# Helix against helix: a minibinder for a nucleoid-associated protein

A phenylalanine projects from one helix of this site, surrounded by leucines and methionines that offer a binder a broad nonpolar surface. The target is a nucleoid-associated protein from Streptosporangiales, possibly a single domain of it.

Target sequence: MMKRDESTGDPELDRLMAEFKSNSKELSGVMEQIGDVRGQATGAGDRITVQVSSSGELTSLRIDPRAMKMGSEELAEAILDAARRATEDAARRLMDLTRPYLGEDDRQAPPRR

Starting binder, 73 residues: NSSISREKYLKALKILYDEAEAGPLMRALGKEIIKSLPENDEKLMNKQIELFLMKMGISEERFVEVVKKVLAE

The predicted pose of the binder on its target:
Amino acid sequence: MMKRDESTGDPELDRLMAEFKSNSKELSGVMEQIGDVRGQATGAGDRITVQVSSSGELTSLRIDPRAMKMGSEELAEAILDAARRATEDAARRLMDLTRPYLGEDDRQAPPRR
Amino acid sequence: NSSISREKYLKALKILYDEAEAGPLMRALGKEIIKSLPENDEKLMNKQIELFLMKMGISEERFVEVVKKVLAE
């Protein structure tokens, strides 16, 4: 839903809100690319593959037919473990993708000499 | 000539972070944004604030509301 524009009553906040609007098309494009990020992990000797979205939702679960011979409790634990690792993978990918936009700052890096 | 310090923005972002309903990935990103908010690059800081609001699902109206509360303290 589109937000309504409002004056804040504070000149600096008004300037900030105007800056947000000025950059909104470009930023929305970047956000869509970030939204496409998926995290992935495997479990049960690669017989389980889990994929999660950038919001952490489970978006794909593949279970090799041979994994269906596991007990139900063991299978459930393997899936949960893979999902946790897939979430960690997605977080790393999100951070890597956003780094140029979030201000990777060479000027603050320690000197190499 | 800014009247709103980085410290004030950080305080506001931390309040918004605590109240936001976001999944673990977006929360990890939001925490990283707060941690790395620049001191000396206002344009970059503004981009990071905007990214924070969009990914944490925080309206601009709520952001302004919280910043005003921080300024009034």
């Amino acid at each position: 839903m589109m937000k309504r524009d409002e004056s804040t009553g504070d000149p600096e906040l008004d300037r900030l809100m105007a800056e947000f609007k000025s950059n909104s098309k470009e930023l929305s494009g970047v956000m869509e690319q970030i939204g496409d990020v998926r995290g992935q992990a495997t479990g049960a000797g690669d017989r389980i593959t889990v994929q999660v979205s950038s919001s952490g939702e489970l978006t794909s679960l593949r279970i090799d037919p041979r994994a269906m011979k596991m007990g139900s409790e063991e299978l459930a634990e393997a899936i949960l473990d893979a999902a946790r690792r897939a979430t960690e993978d997605a977080a790393r990918r999100l951070m890597d993708l956003t780094r140029p936009y979030l201000g990777e700052d060479d000027r603050q890096a320690p000197p190499r000499r | 000539n800014s009247s709103i310090s980085r410290e004030k923005y950080l305080k506001a972002l931390k309040i918004l972070y605590d109240e936001a309903e976001a999944g673990p990935l977006m929360r990890a990103l939001g925490k990283e944004i707060i941690k790395s908010l620049p001191e000396n690059d206002e344009k970059l800081m503004n981009k990071q604030i905007e990214l924070f609001l969009m990914k944490m699902g925080i309206s601009e109206e709520r952001f302004v509301e919280v910043v005003k509360k921080v300024l009034a303290e």

None of these binders was made or tested, and all structures and binding effects are predictions.

In the starting model, binder helix 2 lay against target S54, A90 and L94, helix 3 covered target F20, L27, M31 and Y101, and helix 4 met target L13, L16 and M17. Each candidate carried one or more swaps in the binder and was compared with the baseline, the best design up to that point.

## Helix 2 and the target surface from T87 to M95

The binder bearing P24N was predicted to hold the target about as well as the baseline. In helix 2, the proline had only grazed target S55, and the asparagine only grazed target T87. Neither offered much to the interface, and the swap was not kept.

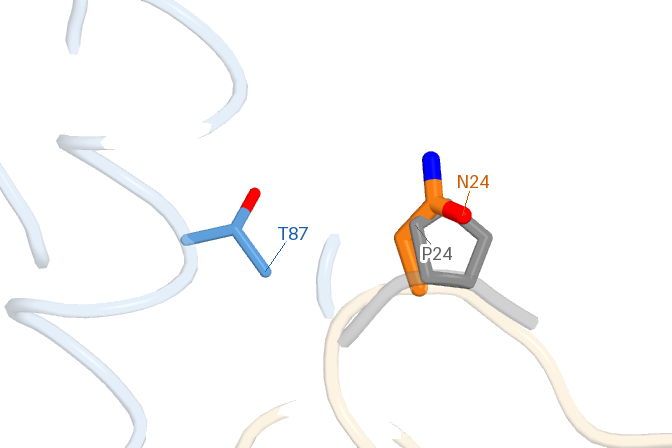
P24N near target T87, with the old binder laid onto the new pose; in close-ups the old side chain is gray, the new one orange and the target's residues blue. Throughout, dashed lines are the polar contacts of just the one model drawn; the text goes by what most predictions agree on, which may be fewer bonds.

For A28M, the predicted effect on binding was strongly favorable. The alanine, also in helix 2, had made no lasting contact, whereas methionine packed against target A91 and M95, and binder L29 gained M95 too. A long, flexible, nonpolar side chain probably covered surface that a methyl group could not reach. This candidate became the baseline.

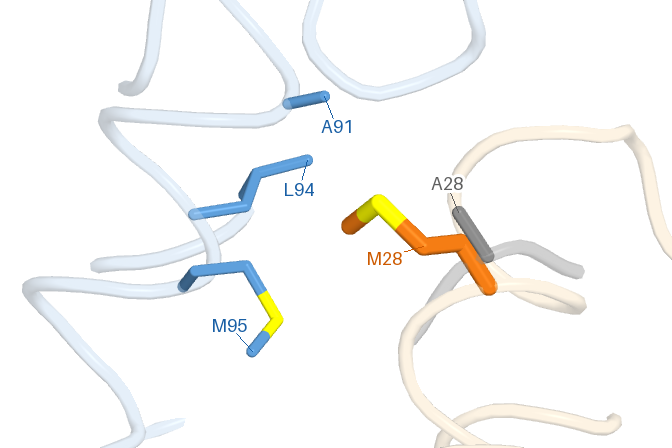
A28M with target A91, L94 and M95.

## Helix 3, its neighbors and the target from E12 to G103

On M54Y+V67L, the computed call was much worse. Binder M54 in helix 3 had rested against target L27 and M31, and V67 in helix 4 against target L13. The candidate gave no reliable pose, so there were no new contacts to read. Both swaps added bulk at occupied sites, making crowding plausible, but neither could be singled out.

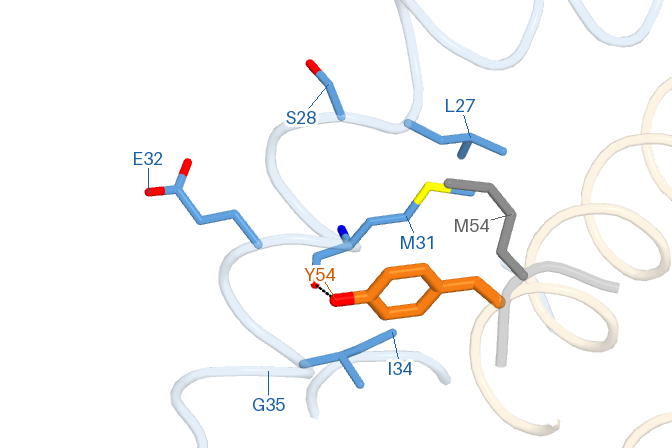
M54Y with target L27, S28, M31, E32, I34 and G35.

By the prediction, D18E+Q48A was a large gain for binding. Position 18 in helix 1 had no consistent target contact as either acid. In helix 3, Q48 had hydrogen-bonded to the backbone of target Y101 and packed against Y101 and L102, while alanine kept only the Y101 packing.

Elsewhere, binder I33 gained target T98, P38 gained target L102, and S36 formed a backbone-to-backbone hydrogen bond with target G103, although a few contacts lapsed, including binder M28 with target M95. The smaller residue may have let the target's loop settle against the binder, but Q48A was never tried alone. Both swaps entered the baseline.

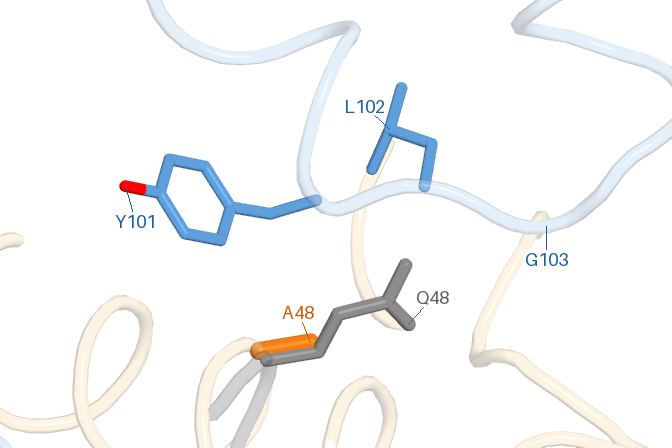
Q48A with target Y101, L102 and G103.

With M54K, the binder was expected to be far looser than the baseline. The methionine had packed against target L27 and M31, and with lysine no dependable pose emerged. Placing a charge beside nonpolar residues can be costly, and here it would have sat next to binder K55, another positive charge. That explanation remained an inference.

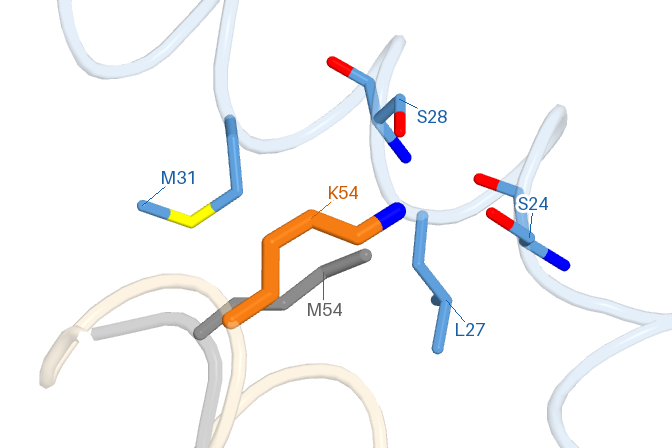
M54K, with the variant laid onto the earlier design's pose, beside target S24, L27, S28 and M31.

The binder bearing Y9T+I33F+E42V was predicted to hold the target far less well. Binder Y9 in helix 1 had touched target L16, and I33 in helix 2 had touched target T98 and L102. E42 in helix 3 had formed a salt bridge with target R15 while lying near the like charge of target E12. One side chain shrank, one grew and one lost its charge, and without a trustworthy pose their effects could not be separated.

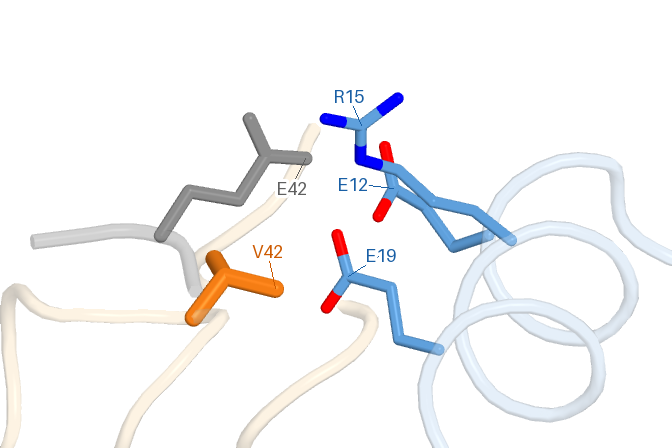
E42V with target E12, R15 and E19.

For P38Q+E50M+K68H, the modelled effect on binding was strongly unfavorable. Binder P38, in a loop, had packed against target L102 and G103, while glutamine held neither, and the bond from binder S36 to target G103 disappeared. In helix 3, M50 kept the glutamate's contacts with target F20 and L27 and added S24. In helix 4, H68 preserved the lysine's packing and hydrogen bond at target T8. Losing the rigid proline's hold on the target loop was a plausible cause, though not an isolated one.

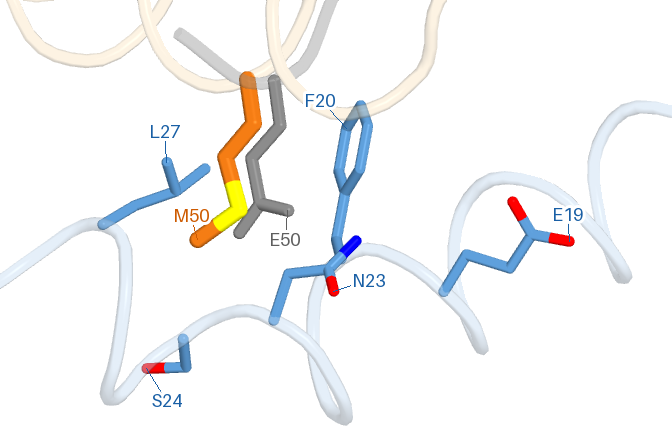
E50M with target E19, F20, N23, S24 and L27.

On M54K+K55V+E73Q, the computed call was better. Binder K54 now packed against target L27 and M31 as methionine had, presumably through the hydrocarbon part of its side chain. V55 kept the lysine's contact with target M31 but gave up a hydrogen bond to target T98. Terminal position 73 stayed clear of the target, and binder M28 regained target M95.

Since M54K alone had fared badly on the same baseline, its effect depended on its companions. Perhaps valine relieved the adjacent positive charges and supplied a more nonpolar partner for target M31, though E73Q could not be excluded. All three swaps were carried forward.

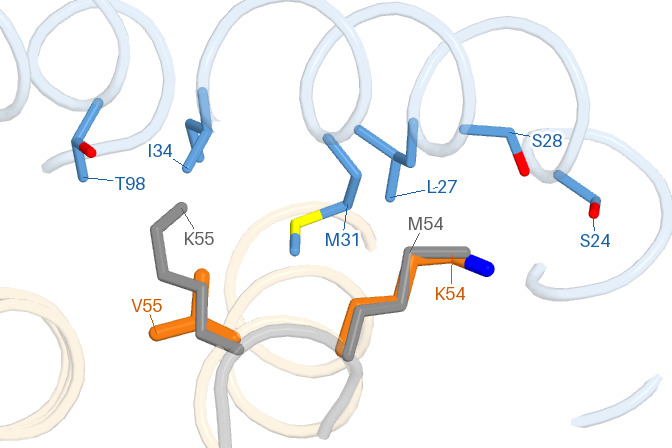
M54K+K55V with target S24, L27, S28, M31, I34 and T98.

## Helix 2 near target I34 and S54

In the model, M26F made little difference to binding. Binder M26 had packed against target I34 and L94, and phenylalanine kept I34 while exchanging L94 for S54. The ring apparently traded one contact for another, and the baseline stayed.

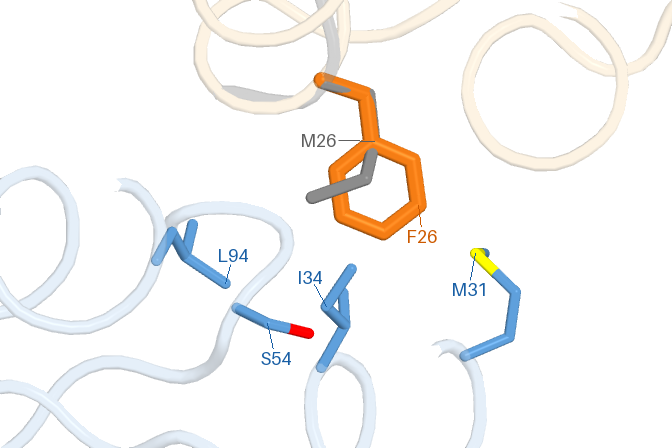
M26F with target M31, I34, S54 and L94.

With M26Q+E32D, predicted binding was on par with the baseline. Glutamine gave up the methionine's nonpolar contacts but hydrogen-bonded to the backbone of target S54 and touched S55. Further along helix 2, E32 had packed against target M95, whereas the shorter aspartate only brushed M95 and L102. The new bond may have offset the lost packing. Neither swap was retained.

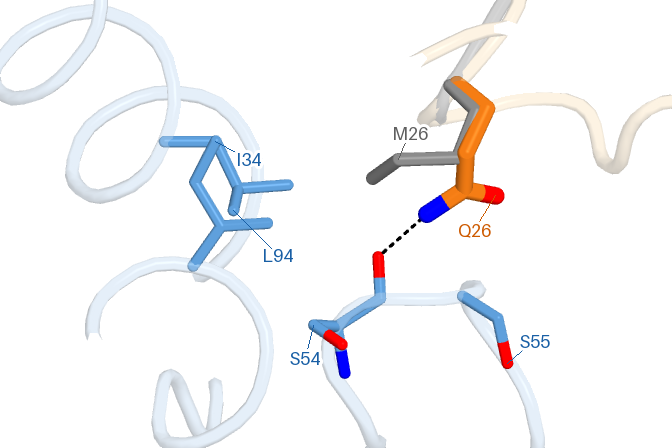
M26Q with target I34, S54, S55 and L94.

## Charged positions along helix 3

The binder bearing E42D was expected to hold the target about as well as the baseline. In this baseline, binder E42 lay near target E12 and no longer bridged to R15. Aspartate made no regular contact, so withdrawing from the like charge seemed to be worth little, and E42 stayed.

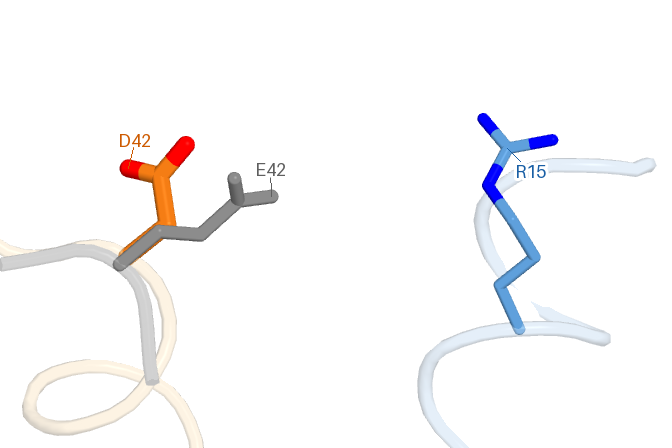
E42D with target R15.

For L37H+K47Q+V67F, the predicted effect on binding was strongly unfavorable. Binder K47 had formed a salt bridge with target E26, which glutamine replaced with a hydrogen bond while still touching target N23 and Y101. Loop position 37 went from skimming target G103 to skimming D105, and F67 still met target L13. Backbone bonds from binder S3 to target E12 and from binder S36 to target G103 were lost. The missing charge pair or the bulkier residue at 67 could each have contributed.

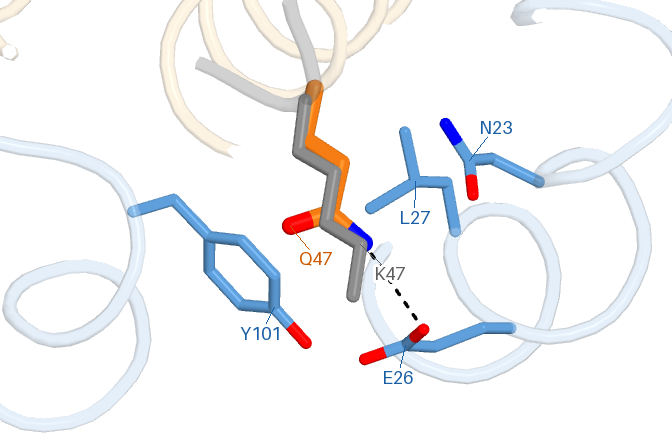
K47Q with target N23, E26, L27 and Y101.

## The contact faces of helices 2 and 3

On L25N+E32Q+E50K, the computed call was much worse. Binder L25 had packed against target S54, A91 and L94; asparagine kept the latter two and hydrogen-bonded to the S54 backbone. Q32 still touched target M95, and K50 added a salt bridge with target E19 while retaining F20 and L27. Binder I4, I33 and N46 each lost a contact. The new polar bonds may not have repaid the cost of putting an amide where leucine had sat, though the three swaps could not be disentangled.

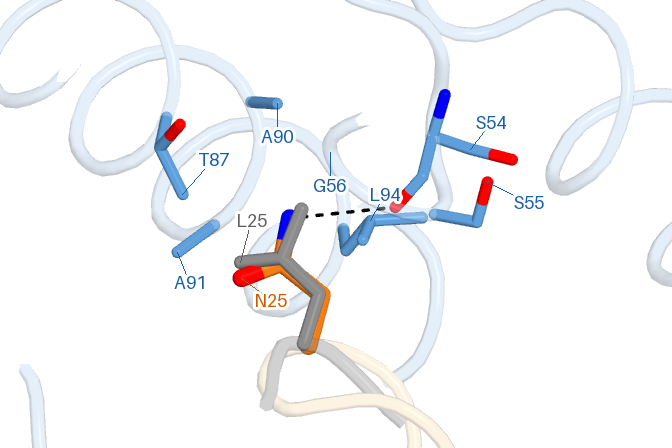
L25N with target S54, S55, G56, T87, A90, A91 and L94.

By the prediction, M26S+K47D+E50Y was a large loss for binding. Serine lost the methionine's contacts with target I34 and L94. Binder D47 touched target L27 and Y101 but lost the salt bridge, putting a negative charge where target E26 had enjoyed a positive partner. Y50 kept target F20 and L27 and added N23, while binder K54 lost L27. The charge reversal was a reasonable suspect, but it came with two other changes.

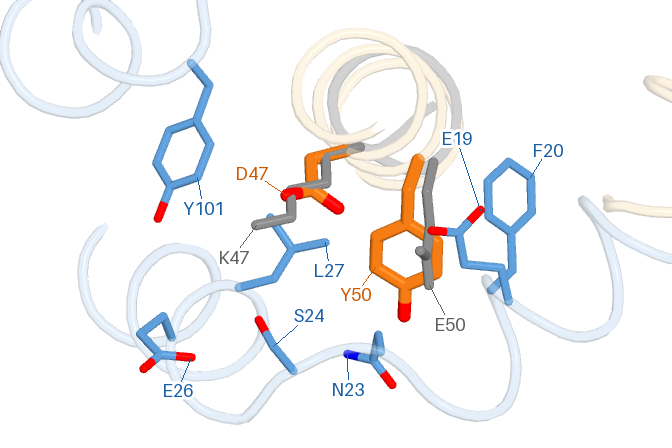
E50Y+K47D with target E19, F20, N23, S24, E26, L27 and Y101.

With S3Y+M28I, the binder was expected to be roughly level with the baseline. Near the binder's N-terminus, tyrosine lost the serine's hydrogen bonds to target E12 and only grazed it. Binder I28 just brushed target M95, where methionine had packed against A91 and M95. The contacts did not explain why these losses cost so little. The baseline was unchanged.

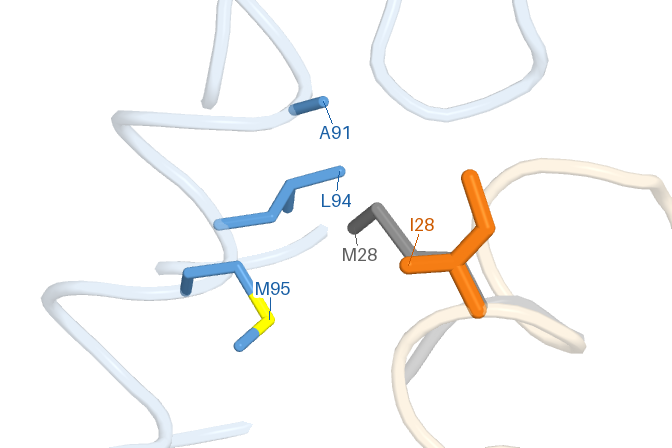
M28I with target A91, L94 and M95.

The binder bearing S36T+E50A was predicted to hold the target less well. In helix 2, threonine kept the backbone bond to target G103 but lost the serine's packing against target L102 and its hydrogen bond to D106. Binder A50 touched target F20 and N23 but no longer reached L27, and the binder's N-terminus lost contacts with target E12 and L13. Either swap might have loosened the fit.

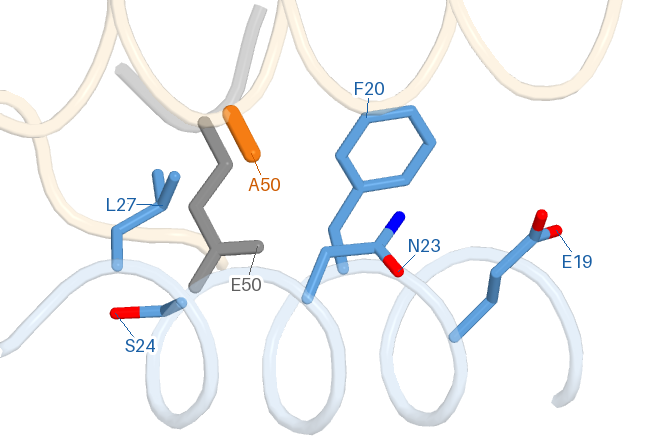
E50A with target E19, F20, N23, S24 and L27.

## The whole interface

The best design carried D18E+A28M+Q48A+M54K+K55V+E73Q. Its predicted binding was far better than that of the start, with a confidently modelled interface.

Final binder: NSSISREKYLKALKILYEEAEAGPLMRMLGKEIIKSLPENDEKLMNKAIELFLKVMGISEERFVEVVKKVLAQ

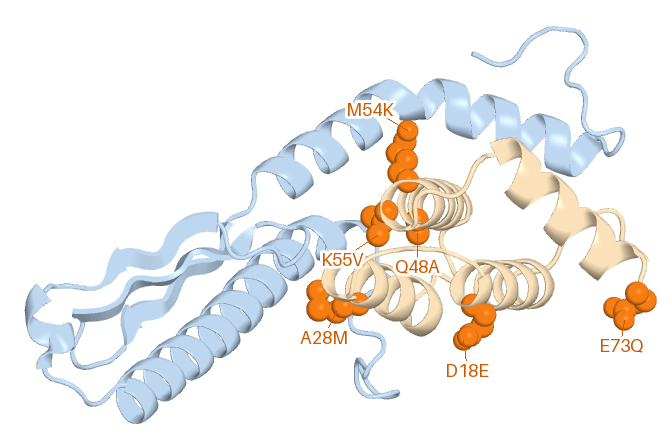
The final complex, with the target pale blue, the binder pale orange and the side chains that differ from the start as orange spheres.

The predictions favored broad nonpolar coverage of this target. Binder L25, M28 and L29 covered target A91, L94 and M95. Position 28 did much better with methionine than alanine, although isoleucine was tolerated alongside S3Y. Binder I49, E50, L53 and F63 gathered around target F20, while V64 and V67 met target M17 and L13, respectively. At target L27 and M31, lysine at binder position 54 was favored only together with K55V+E73Q.

Around the target's Y101 to G103 stretch, the favored arrangement had a small alanine at binder position 48, a proline at 38 and a hydrogen-bonding serine at 36. A positive side chain at binder position 47 complemented target E26. Binder positions 24, 26 and 42 accepted some variation without predicted gain.

The predictions argued against M54K alone and, more tentatively, against a polar residue at binder position 25, extra bulk at 33, 54 or 67, loss of the charge at 47, and replacement of P38 or E50. Those tentative cautions all came from combined swaps, so they describe unfavorable combinations more securely than individual residues.